The target is a TonB C-terminal domain-containing protein from Nitrospira, and the sequence used here may be just one domain of it. The binder is a nanobody of 124 residues.

Target sequence: MNHPAIARTIPSRPDYGWLKDLLKRRIMSLQAYPRLARMQGWEGIVVVRATIKNDGSLLDAVVTESSGYASLDEDALKLMQRACPIRLQHDLGQSHIEVLIPVHYRLE

Starting nanobody: QVQLVESGGGLVQTGDSLRLSCAASGRIFSTYGSGWFRQAPGKERELVAAIIGSLGITYYADFAKGRFTISRDNAKNMLYLRMSSLKPEDTAVYYCAALRRLRLTLREENFDYWGQGTQVTVSS

Co-folded model of the target and the binder:
Amino acid sequence: MNHPAIARTIPSRPDYGWLKDLLKRRIMSLQAYPRLARMQGWEGIVVVRATIKNDGSLLDAVVTESSGYASLDEDALKLMQRACPIRLQHDLGQSHIEVLIPVHYRLE
Amino acid sequence: QVQLVESGGGLVQTGDSLRLSCAASGRIFSTYGSGWFRQAPGKERELVAAIIGSLGITYYADFAKGRFTISRDNAKNMLYLRMSSLKPEDTAVYYCAALRRLRLTLREENFDYWGQGTQVTVSS
Repeated sequence: MNHPAIARTIPSRPDYGWLKDLLKRRIMSLQAYPRLARMQGWEGIVVVRATIKNDGSLLDAVVTESSGYASLDEDALKLMQRACPIRLQHDLGQSHIEVLIPVHYRLE
Repeated sequence: QVQLVESGGGLVQTGDSLRLSCAASGRIFSTYGSGWFRQAPGKERELVAAIIGSLGITYYADFAKGRFTISRDNAKNMLYLRMSSLKPEDTAVYYCAALRRLRLTLREENFDYWGQGTQVTVSS
């Protein structure tokens, strides 16, 4: 079967699961529940899109999915800022990449 | 879709004070962030001041520190810039801008909503 070499060539997207895992672990190690949110019983998940440079520094972070609570969203952004720079285990293959990192806030 | 409309610009003398206002058509200033930019003739637009997040953390450019105050009234959907001790180099078009999402960087290209600007002219 002689298929056109690139009817739809999808380059193998680099698997950045290792970077996501590294950031999640770093965040868990730094995370503390915001005092007001704990007192109010607020819980949720904040999804942060982090832009990471090839030296491990943070170029930008954006809350792409809100928990519904400003205190949790703002904490997740500060937490991402504190988590960087990180020691990269592998070359990124480009100057920077974007990764989506869920930050979980659950009581107990 | 949010509209931002600036007002309060004008011609003033060196040393005067002026308050700029920005009205939003929706609740934009209380959630993520907003600020004032300015552009003088022949120069790039630059951040003057910003107010970020639910806690209202403020940021000021070096030239604005001690002379300018950013504030907001979330109930009225208003953003303000009080400018005092004005100098001829403060002459510029001043723009209100707002973020659609909470984010770390406050560069011009990251602001999603912009007003049309109000002229401030400071004579010597």

The site pairs a stretch of strand (Leu59 to Thr64, with Arg49 nearby) with a helix face (Ala70, Asp73, Glu74, Leu77, Lys78 and Gln81). Numbering runs sequentially along each chain rather than following an antibody scheme. All structures and binding outcomes here are computed, not measured. Each mutant is made from, and compared with, the incumbent, meaning the best design so far. Mutations are always in the binder.

## Mutant 1

Q: The binder's Ser54, in CDR2, hydrogen-bonds to target Glu74. In CDR3, Leu104 pairs backbones with target Ala61 and rests against Gln81, while Thr105 hydrogen-bonds to target Asp60. Is S54R+L104H+T105I predicted to be a weaker or stronger partner?

A: Much weaker, it appears, and no reliable complex emerges. Arginine is far larger than serine, histidine is more polar than leucine, and isoleucine lacks threonine's hydroxyl. Any of these could be responsible.

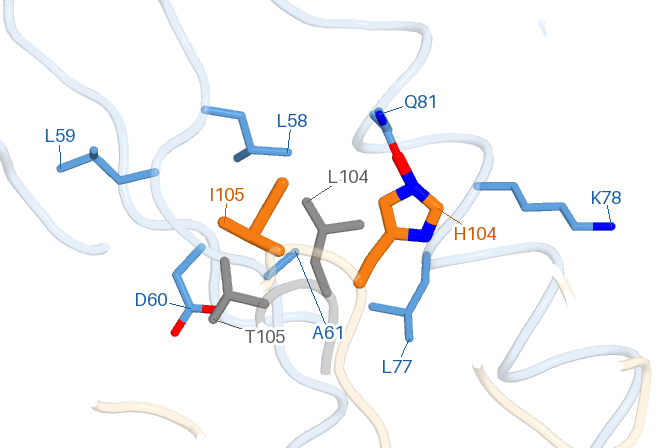
L104H and T105I near target Asp60, Ala61 and Gln81, with old side chains in gray, new ones in orange and target residues in blue. Dashes in these pictures mark polar contacts in a single prediction; the discussion ignores those that don't recur across predictions.

## Mutant 2

Q: The binder's Ile57, in CDR2, has no lasting contact with the target. Before I57T goes on the order sheet, is it expected to hurt binding?

A: No, it is predicted to be essentially neutral, and the incumbent stays. Thr57 also stays clear of the target, which probably explains why its extra polarity matters so little.

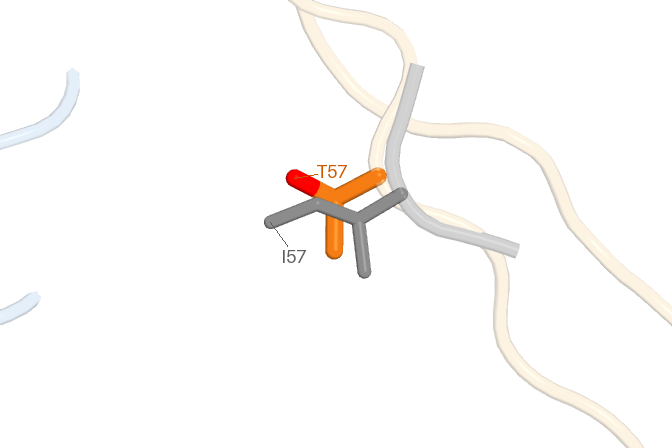
I57T, with no target residue close enough to draw.

## Mutant 3

Q: The binder's Leu102, in CDR3, pairs backbones with target Val63 and nestles among Val63, Asp73, Glu74 and Leu77. True or false: L102Y strengthens predicted binding.

A: False; predicted binding gets far weaker, with no dependable docking. Leucine sits where the target's strand meets its helix, and a rigid tyrosine ring probably fits that space poorly.

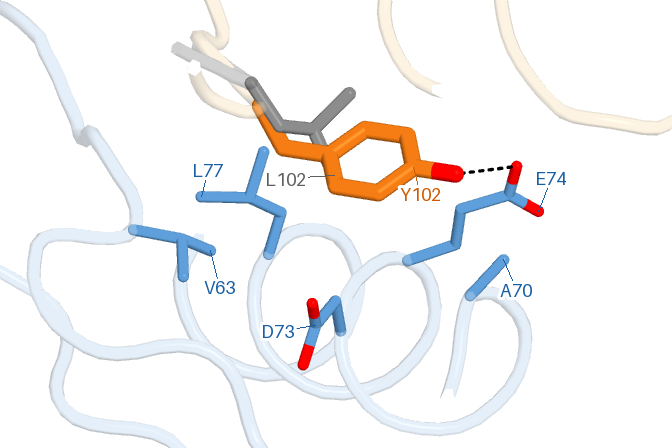
L102Y among target Val63, Ala70, Asp73, Glu74 and Leu77.

## Mutant 4

Q: In the binder's CDR3, Leu102 lies between the target's strand and helix, Thr105 bonds to target Asp60, and Asn110 only grazes that aspartate. Is predicted binding enhanced by L102P+T105Y+N110G?

A: No, it is greatly diminished, and the binder has no settled position. Proline lacks a backbone amide hydrogen and could disrupt the pairing with Val63. Tyrosine's bulk or glycine's flexibility may also contribute.

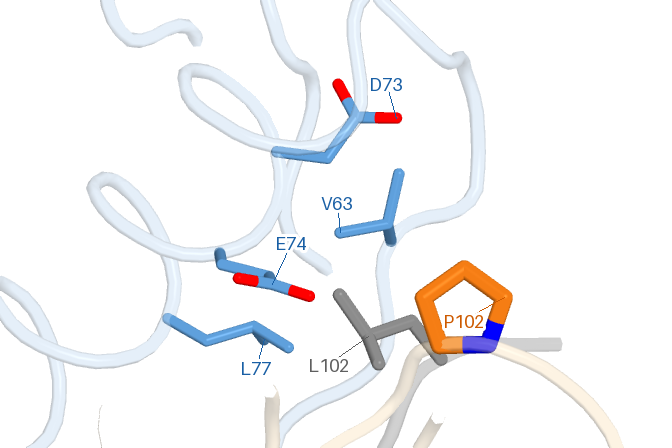
L102P beside target Val63, Asp73, Glu74 and Leu77.

## Mutant 5

Q: The binder's Leu55, in CDR2, brushes target Glu74, and its Leu104 lies against target Ala61 and Gln81. Does L55F+L104E leave predicted binding unchanged?

A: No, it goes down sharply, and the modelled complex is unreliable. Glu104 would bring a negative charge close to the target's Asp60, a plausible source of repulsion, although an effect of the larger Phe55 cannot be excluded.

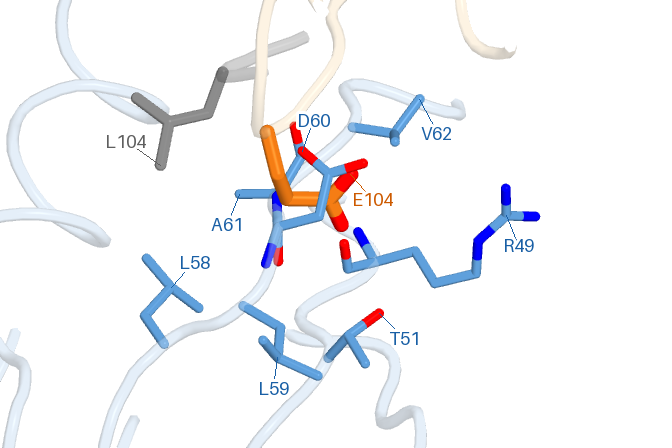
L104E laid onto the earlier design's pose, near target Arg49, Asp60, Ala61 and Val62.

## Mutant 6

Q: The binder's Arg101 and Arg103, in CDR3, both lean on target Val62 and sit near the similarly charged Arg49. Arg103 also forms a salt bridge with target Asp60. Is R101S+R103Y predicted to be a weaker or stronger partner?

A: Far weaker, it appears, with no trustworthy placement. Any relief from repulsion by Arg49 seems to be outweighed, perhaps by losing the salt bridge and the arginines' cover over Val62.

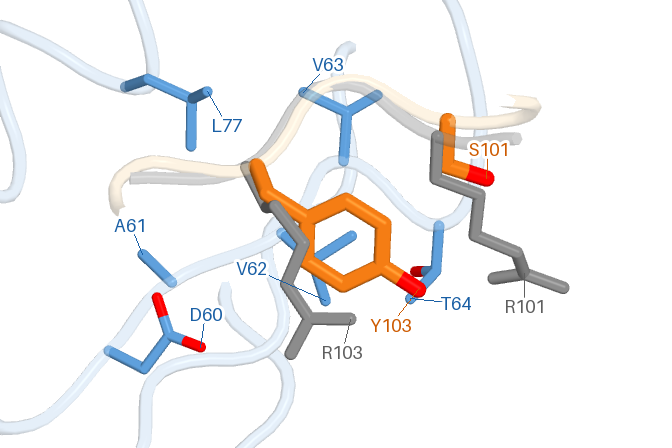
R101S and R103Y near target Asp60, Val62 and Thr64.

## Mutant 7

Q: The binder's Leu102 reaches target Val63 on the strand and Leu77 on the helix. Before L102V is ordered, is it expected to hurt binding?

A: Yes, predicted binding suffers badly, and no convincing complex forms. Valine is still hydrophobic, but it is shorter and branches next to the backbone, so it may fail to fill the space leucine occupies.

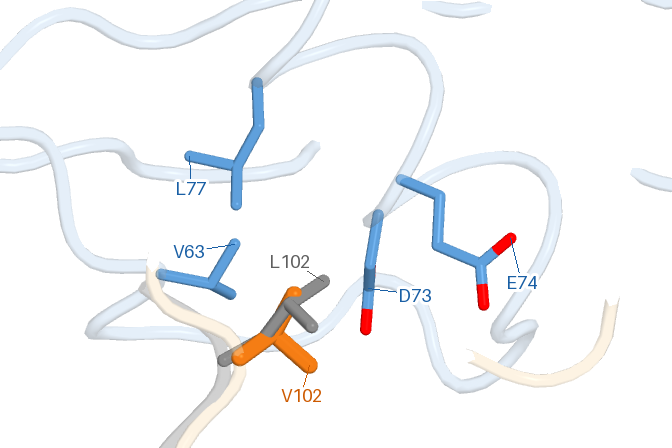
L102V beside target Val63, Asp73, Glu74 and Leu77.

## Mutant 8

Q: The binder's Leu102 fits against target Val63, Asp73, Glu74 and Leu77. True or false: L102I strengthens predicted binding.

A: False; it becomes much weaker in the prediction, and the docking is uncertain. Isoleucine has the same atoms as leucine but branches earlier. This suggests that the site selects for shape, beyond size and hydrophobicity.

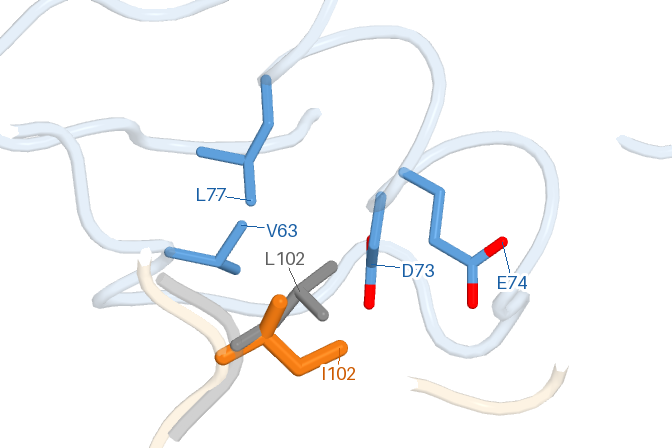
L102I beside target Val63, Asp73, Glu74 and Leu77.

## Mutant 9

Q: The binder's Leu55 makes only glancing contact with target Glu74. Is predicted binding enhanced by L55K?

A: No, it is essentially unaltered, so the mutation is not kept. Lys55 likewise only skims Glu74 and forms no salt bridge. A flexible positive side chain near an acid does not guarantee a steady pairing.

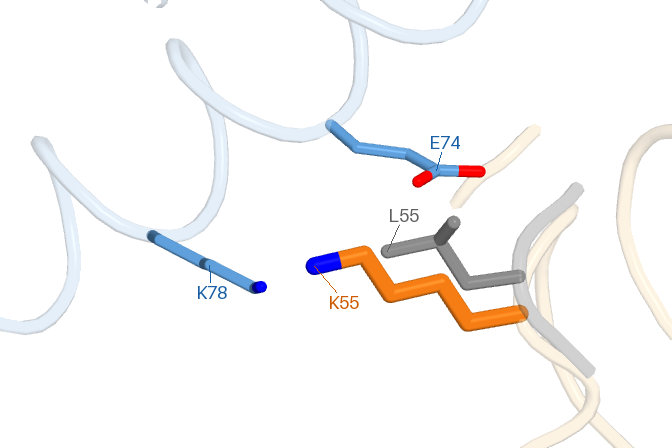
L55K near target Glu74 and Lys78.

## Mutant 10

Q: The binder's Thr105 rests on target Asp60 and hydrogen-bonds to it through both backbone and side chain. Does T105H leave predicted binding unchanged?

A: No, it drops steeply, leaving no credible bound arrangement. Histidine can form hydrogen bonds, but its ring may be too bulky or wrongly angled for this spot.

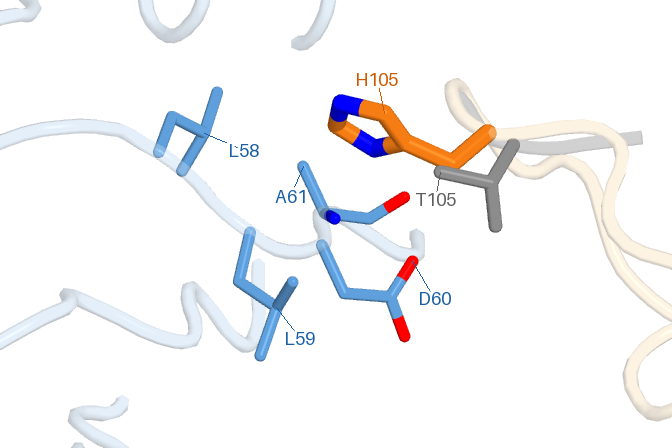
T105H near target Leu58, Leu59, Asp60 and Ala61.

## Mutant 11

Q: The binder's Ser54 bonds to target Glu74, its Arg101 lies on target Val62 near Arg49, and its Leu104 contacts target Ala61 and Gln81. Is S54A+R101Y+L104T predicted to be a weaker or stronger partner?

A: Weaker, it appears, though the binder still docks. Ala54 keeps the backbone bond to Glu74 but loses the side-chain bond, and Tyr101 stays on Val62. Thr104 keeps the backbone pairing, adds hydrogen bonds to Asp60 and the Ala61 backbone, and touches Leu77 and Gln81. The changes at 54 or 101 may outweigh those gains, but the contacts do not settle it.

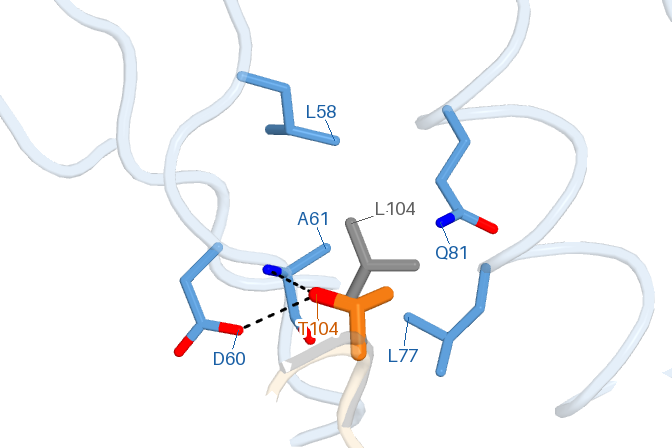
L104T among target Asp60, Ala61, Leu77 and Gln81.

## Mutant 12

Q: The binder's Leu102 touches the target's acidic Asp73 and Glu74 as well as its hydrophobic Val63 and Leu77. Before L102K goes on order, is it expected to hurt binding?

A: Yes, modelled binding suffers heavily, and the binder cannot be placed with confidence. Despite the neighboring acids, the space probably needs leucine's branched, nonpolar end, which lysine cannot supply.

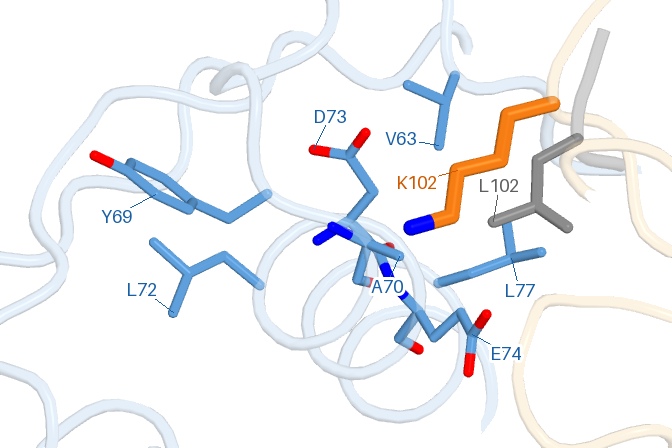
L102K laid onto the earlier design's pose, among target Val63, Asp73, Glu74 and Leu77.

## Mutant 13

Q: The binder's Arg101 and Arg103 flank target Val62, Arg103 pairs with target Asp60, and Leu104 contacts target Ala61 and Gln81. True or false: R101Y+R103G+L104V strengthens predicted binding.

A: False; predicted binding gets far weaker, without a well-defined complex. Tyr101 still allowed docking in mutant 11, so suspicion falls more on the other mutations. Gly103 removes the salt bridge and may loosen the loop, while Val104 has neither leucine's reach nor threonine's hydroxyl.

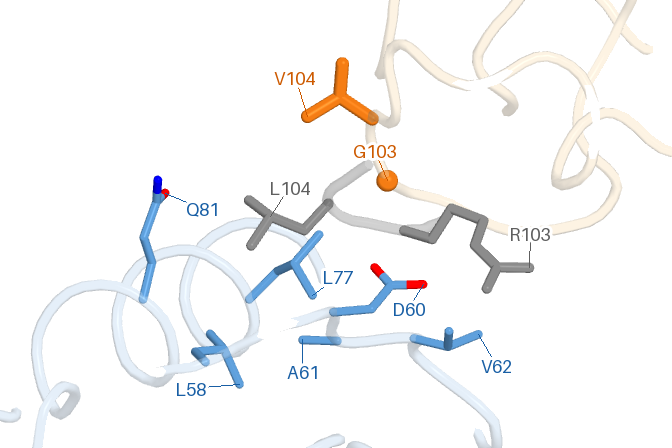
R103G and L104V laid onto the earlier design's pose, near target Asp60, Ala61, Val62 and Gln81.

## Mutant 14

Q: The binder's Thr105 directs both its hydroxyl and its backbone toward target Asp60. Is predicted binding enhanced by T105N?

A: Yes, it is enhanced, and this mutant becomes the incumbent. Asn105 still rests on Asp60 and keeps the backbone bond to it, but its side chain now bonds to the backbone of target Leu59. The binder's Leu104 also gains a backbone bond to Asp60. A compact amide seems to seat the loop against the strand in a way that histidine's ring does not.

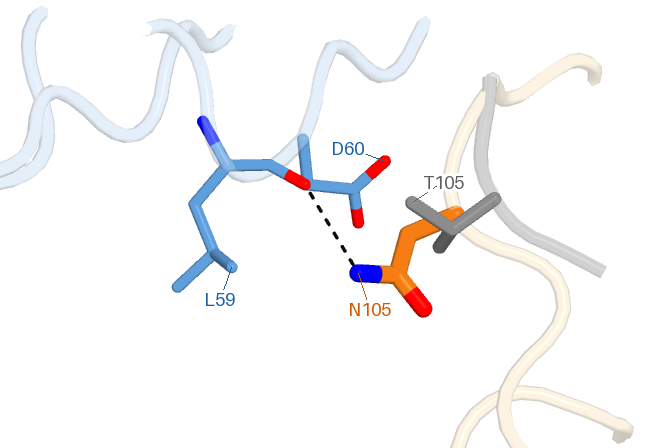
T105N beside target Leu59 and Asp60.

## Mutant 15

Q: In the incumbent, which carries T105N, Leu55 just brushes target Glu74. Leu104 makes backbone bonds to target Asp60 and Ala61 and contacts Ala61, Leu77 and Gln81. Does L55S+L104T leave predicted binding unchanged?

A: No, it goes up, and both mutations are carried forward. Ser55 hydrogen-bonds to Glu74 through backbone and side chain. Thr104 retains the backbone bonds and the contact with Leu77 and Gln81, while its hydroxyl bonds to Asp60 and the Ala61 backbone. Small hydroxyl side chains seem to suit these polar surroundings, but the credit cannot be divided, and L104T was also part of the poorer mutant 11.

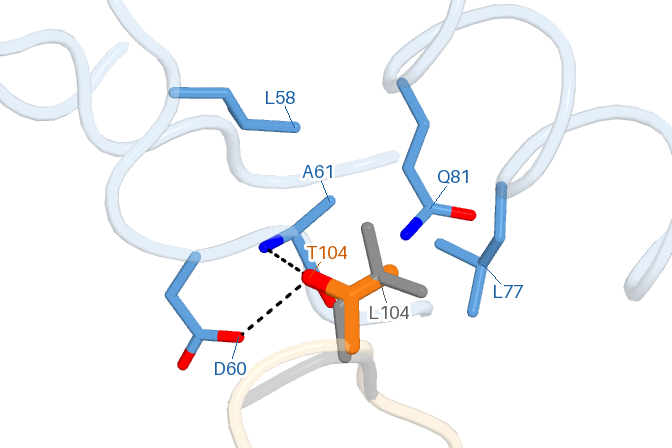
L104T among target Leu58, Asp60, Ala61, Leu77 and Gln81.

## Mutant 16

Q: The binder's Ser55 now bonds to target Glu74, and its Leu102 still sits between target Val63 and Leu77. Is S55E+L102V predicted to be a weaker or stronger partner?

A: Much weaker, it appears, with no dependable binding mode. L102V alone had the same effect on the starting design and could account for this. Glu55 may also repel Glu74, but that effect is not isolated.

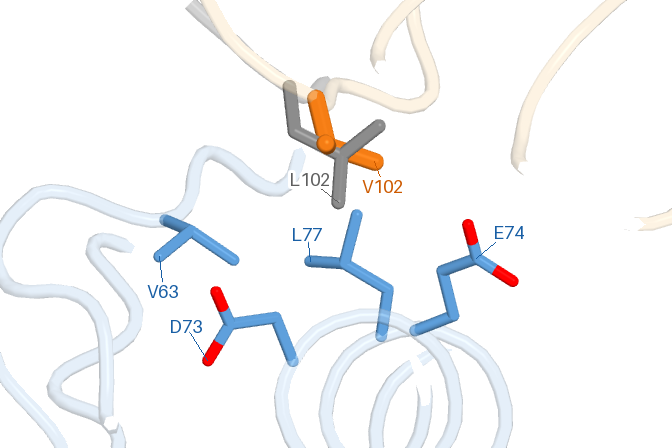
L102V near target Val63, Asp73, Glu74 and Leu77.

## Mutant 17

Q: The binder's Ile57 now lightly touches target Lys78, while Leu102 holds its place against target Val63 and the helix. Before I57T+L102S joins the order, is it expected to hurt binding?

A: Yes, predicted binding suffers severely, and the complex is no longer reliably modelled. I57T alone made little difference earlier, so Ser102 is the likelier cause. It is small and polar where leucine provided a close nonpolar fit.

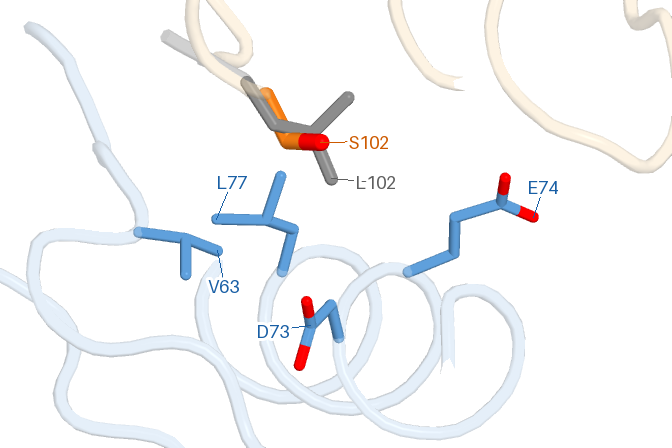
L102S near target Val63, Asp73, Glu74 and Leu77.

## Mutant 18

Q: In the incumbent, the binder's Ser54 bonds to target Glu74 through its backbone only. True or false: S54A strengthens predicted binding.

A: True, predicted binding improves, and S54A joins the incumbent. Ala54 keeps the backbone bond. With Ser55 supplying a side-chain bond to Glu74, the hydroxyl at 54 is probably dispensable, as it may not have been in mutant 11. The contacts alone do not explain the gain.

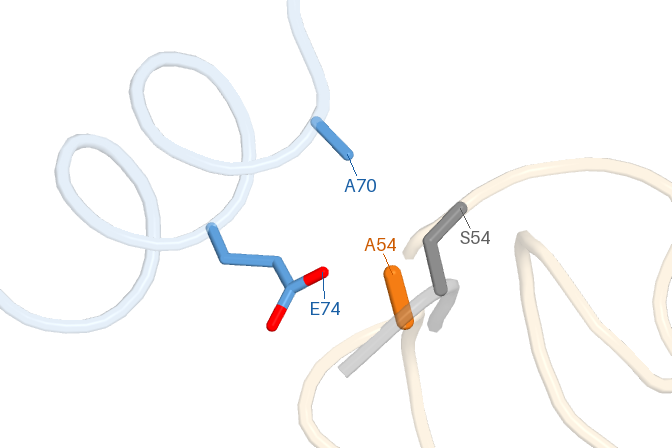
S54A near target Ala70 and Glu74.

## Mutant 19

Q: The binder's Ile28 and Thr31, in CDR1, and Glu108, in CDR3, have no persistent contact with the target. Is predicted binding enhanced by I28P+T31P+E108A?

A: Yes, it is enhanced, and all three mutations are kept. Pro31 grazes target Ala70, while Pro28 and Ala108 stay out of contact, so the interface offers little explanation. The prolines might stiffen CDR1, and losing a negative charge might suit an acidic site, but neither idea is tested separately.

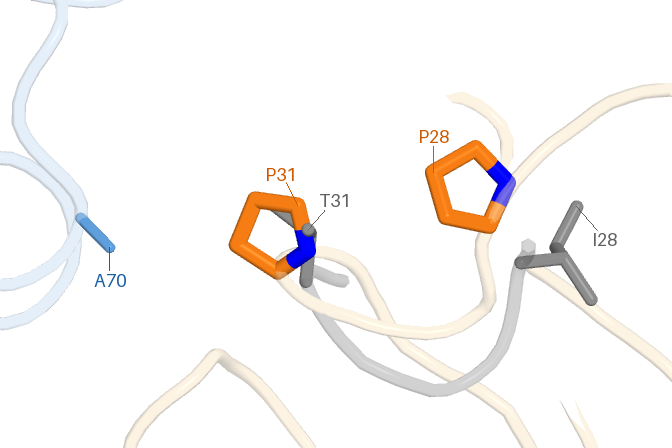
I28P and T31P, with target Ala70.

## The overall best

The best design is mutant 19, which carries I28P+T31P+S54A+L55S+L104T+T105N+E108A. It is predicted to bind far better than the starting nanobody, and its interface is modelled with confidence.

Final nanobody: QVQLVESGGGLVQTGDSLRLSCAASGRPFSPYGSGWFRQAPGKERELVAAIIGASGITYYADFAKGRFTISRDNAKNMLYLRMSSLKPEDTAVYYCAALRRLRTNLRAENFDYWGQGTQVTVSS

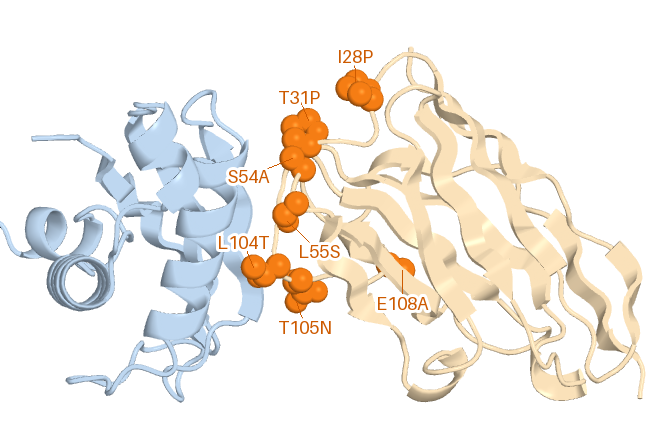
The whole final complex, with the target in pale blue, the binder in pale orange and the side chains that differ from the start as orange spheres.

## What this target wants

The predictions favor a CDR3 whose residues 101 to 105 run along the target's strand, pairing backbones with Ala61 and Val63. At binder position 102 they favor leucine specifically, fitted between that strand and the helix. Tyrosine, valine, isoleucine and lysine each undo the modelled complex on their own, as do combinations containing proline or serine there.

Around target Asp60, the predictions favor compact polar side chains on the binder: asparagine at 105, reaching the Leu59 backbone, and threonine at 104, though its benefit is not isolated. The binder's arginines also look worth keeping, although neither is changed alone. Arg103 pairs with Asp60, and Arg101 lies on Val62 and, in the final design, bonds to the backbone of target Thr64.

On the helix, the predictions favor small CDR2 residues, with Ala54 and Ser55 holding target Glu74. Binder position 57 looks tolerant, and the CDR1 prolines and Ala108 are supported only as a group. The changes to avoid are replacing Leu102, putting a bulky ring at 105 and, less certainly, removing Arg103 or placing acids at 55 or 104, next to the target's own.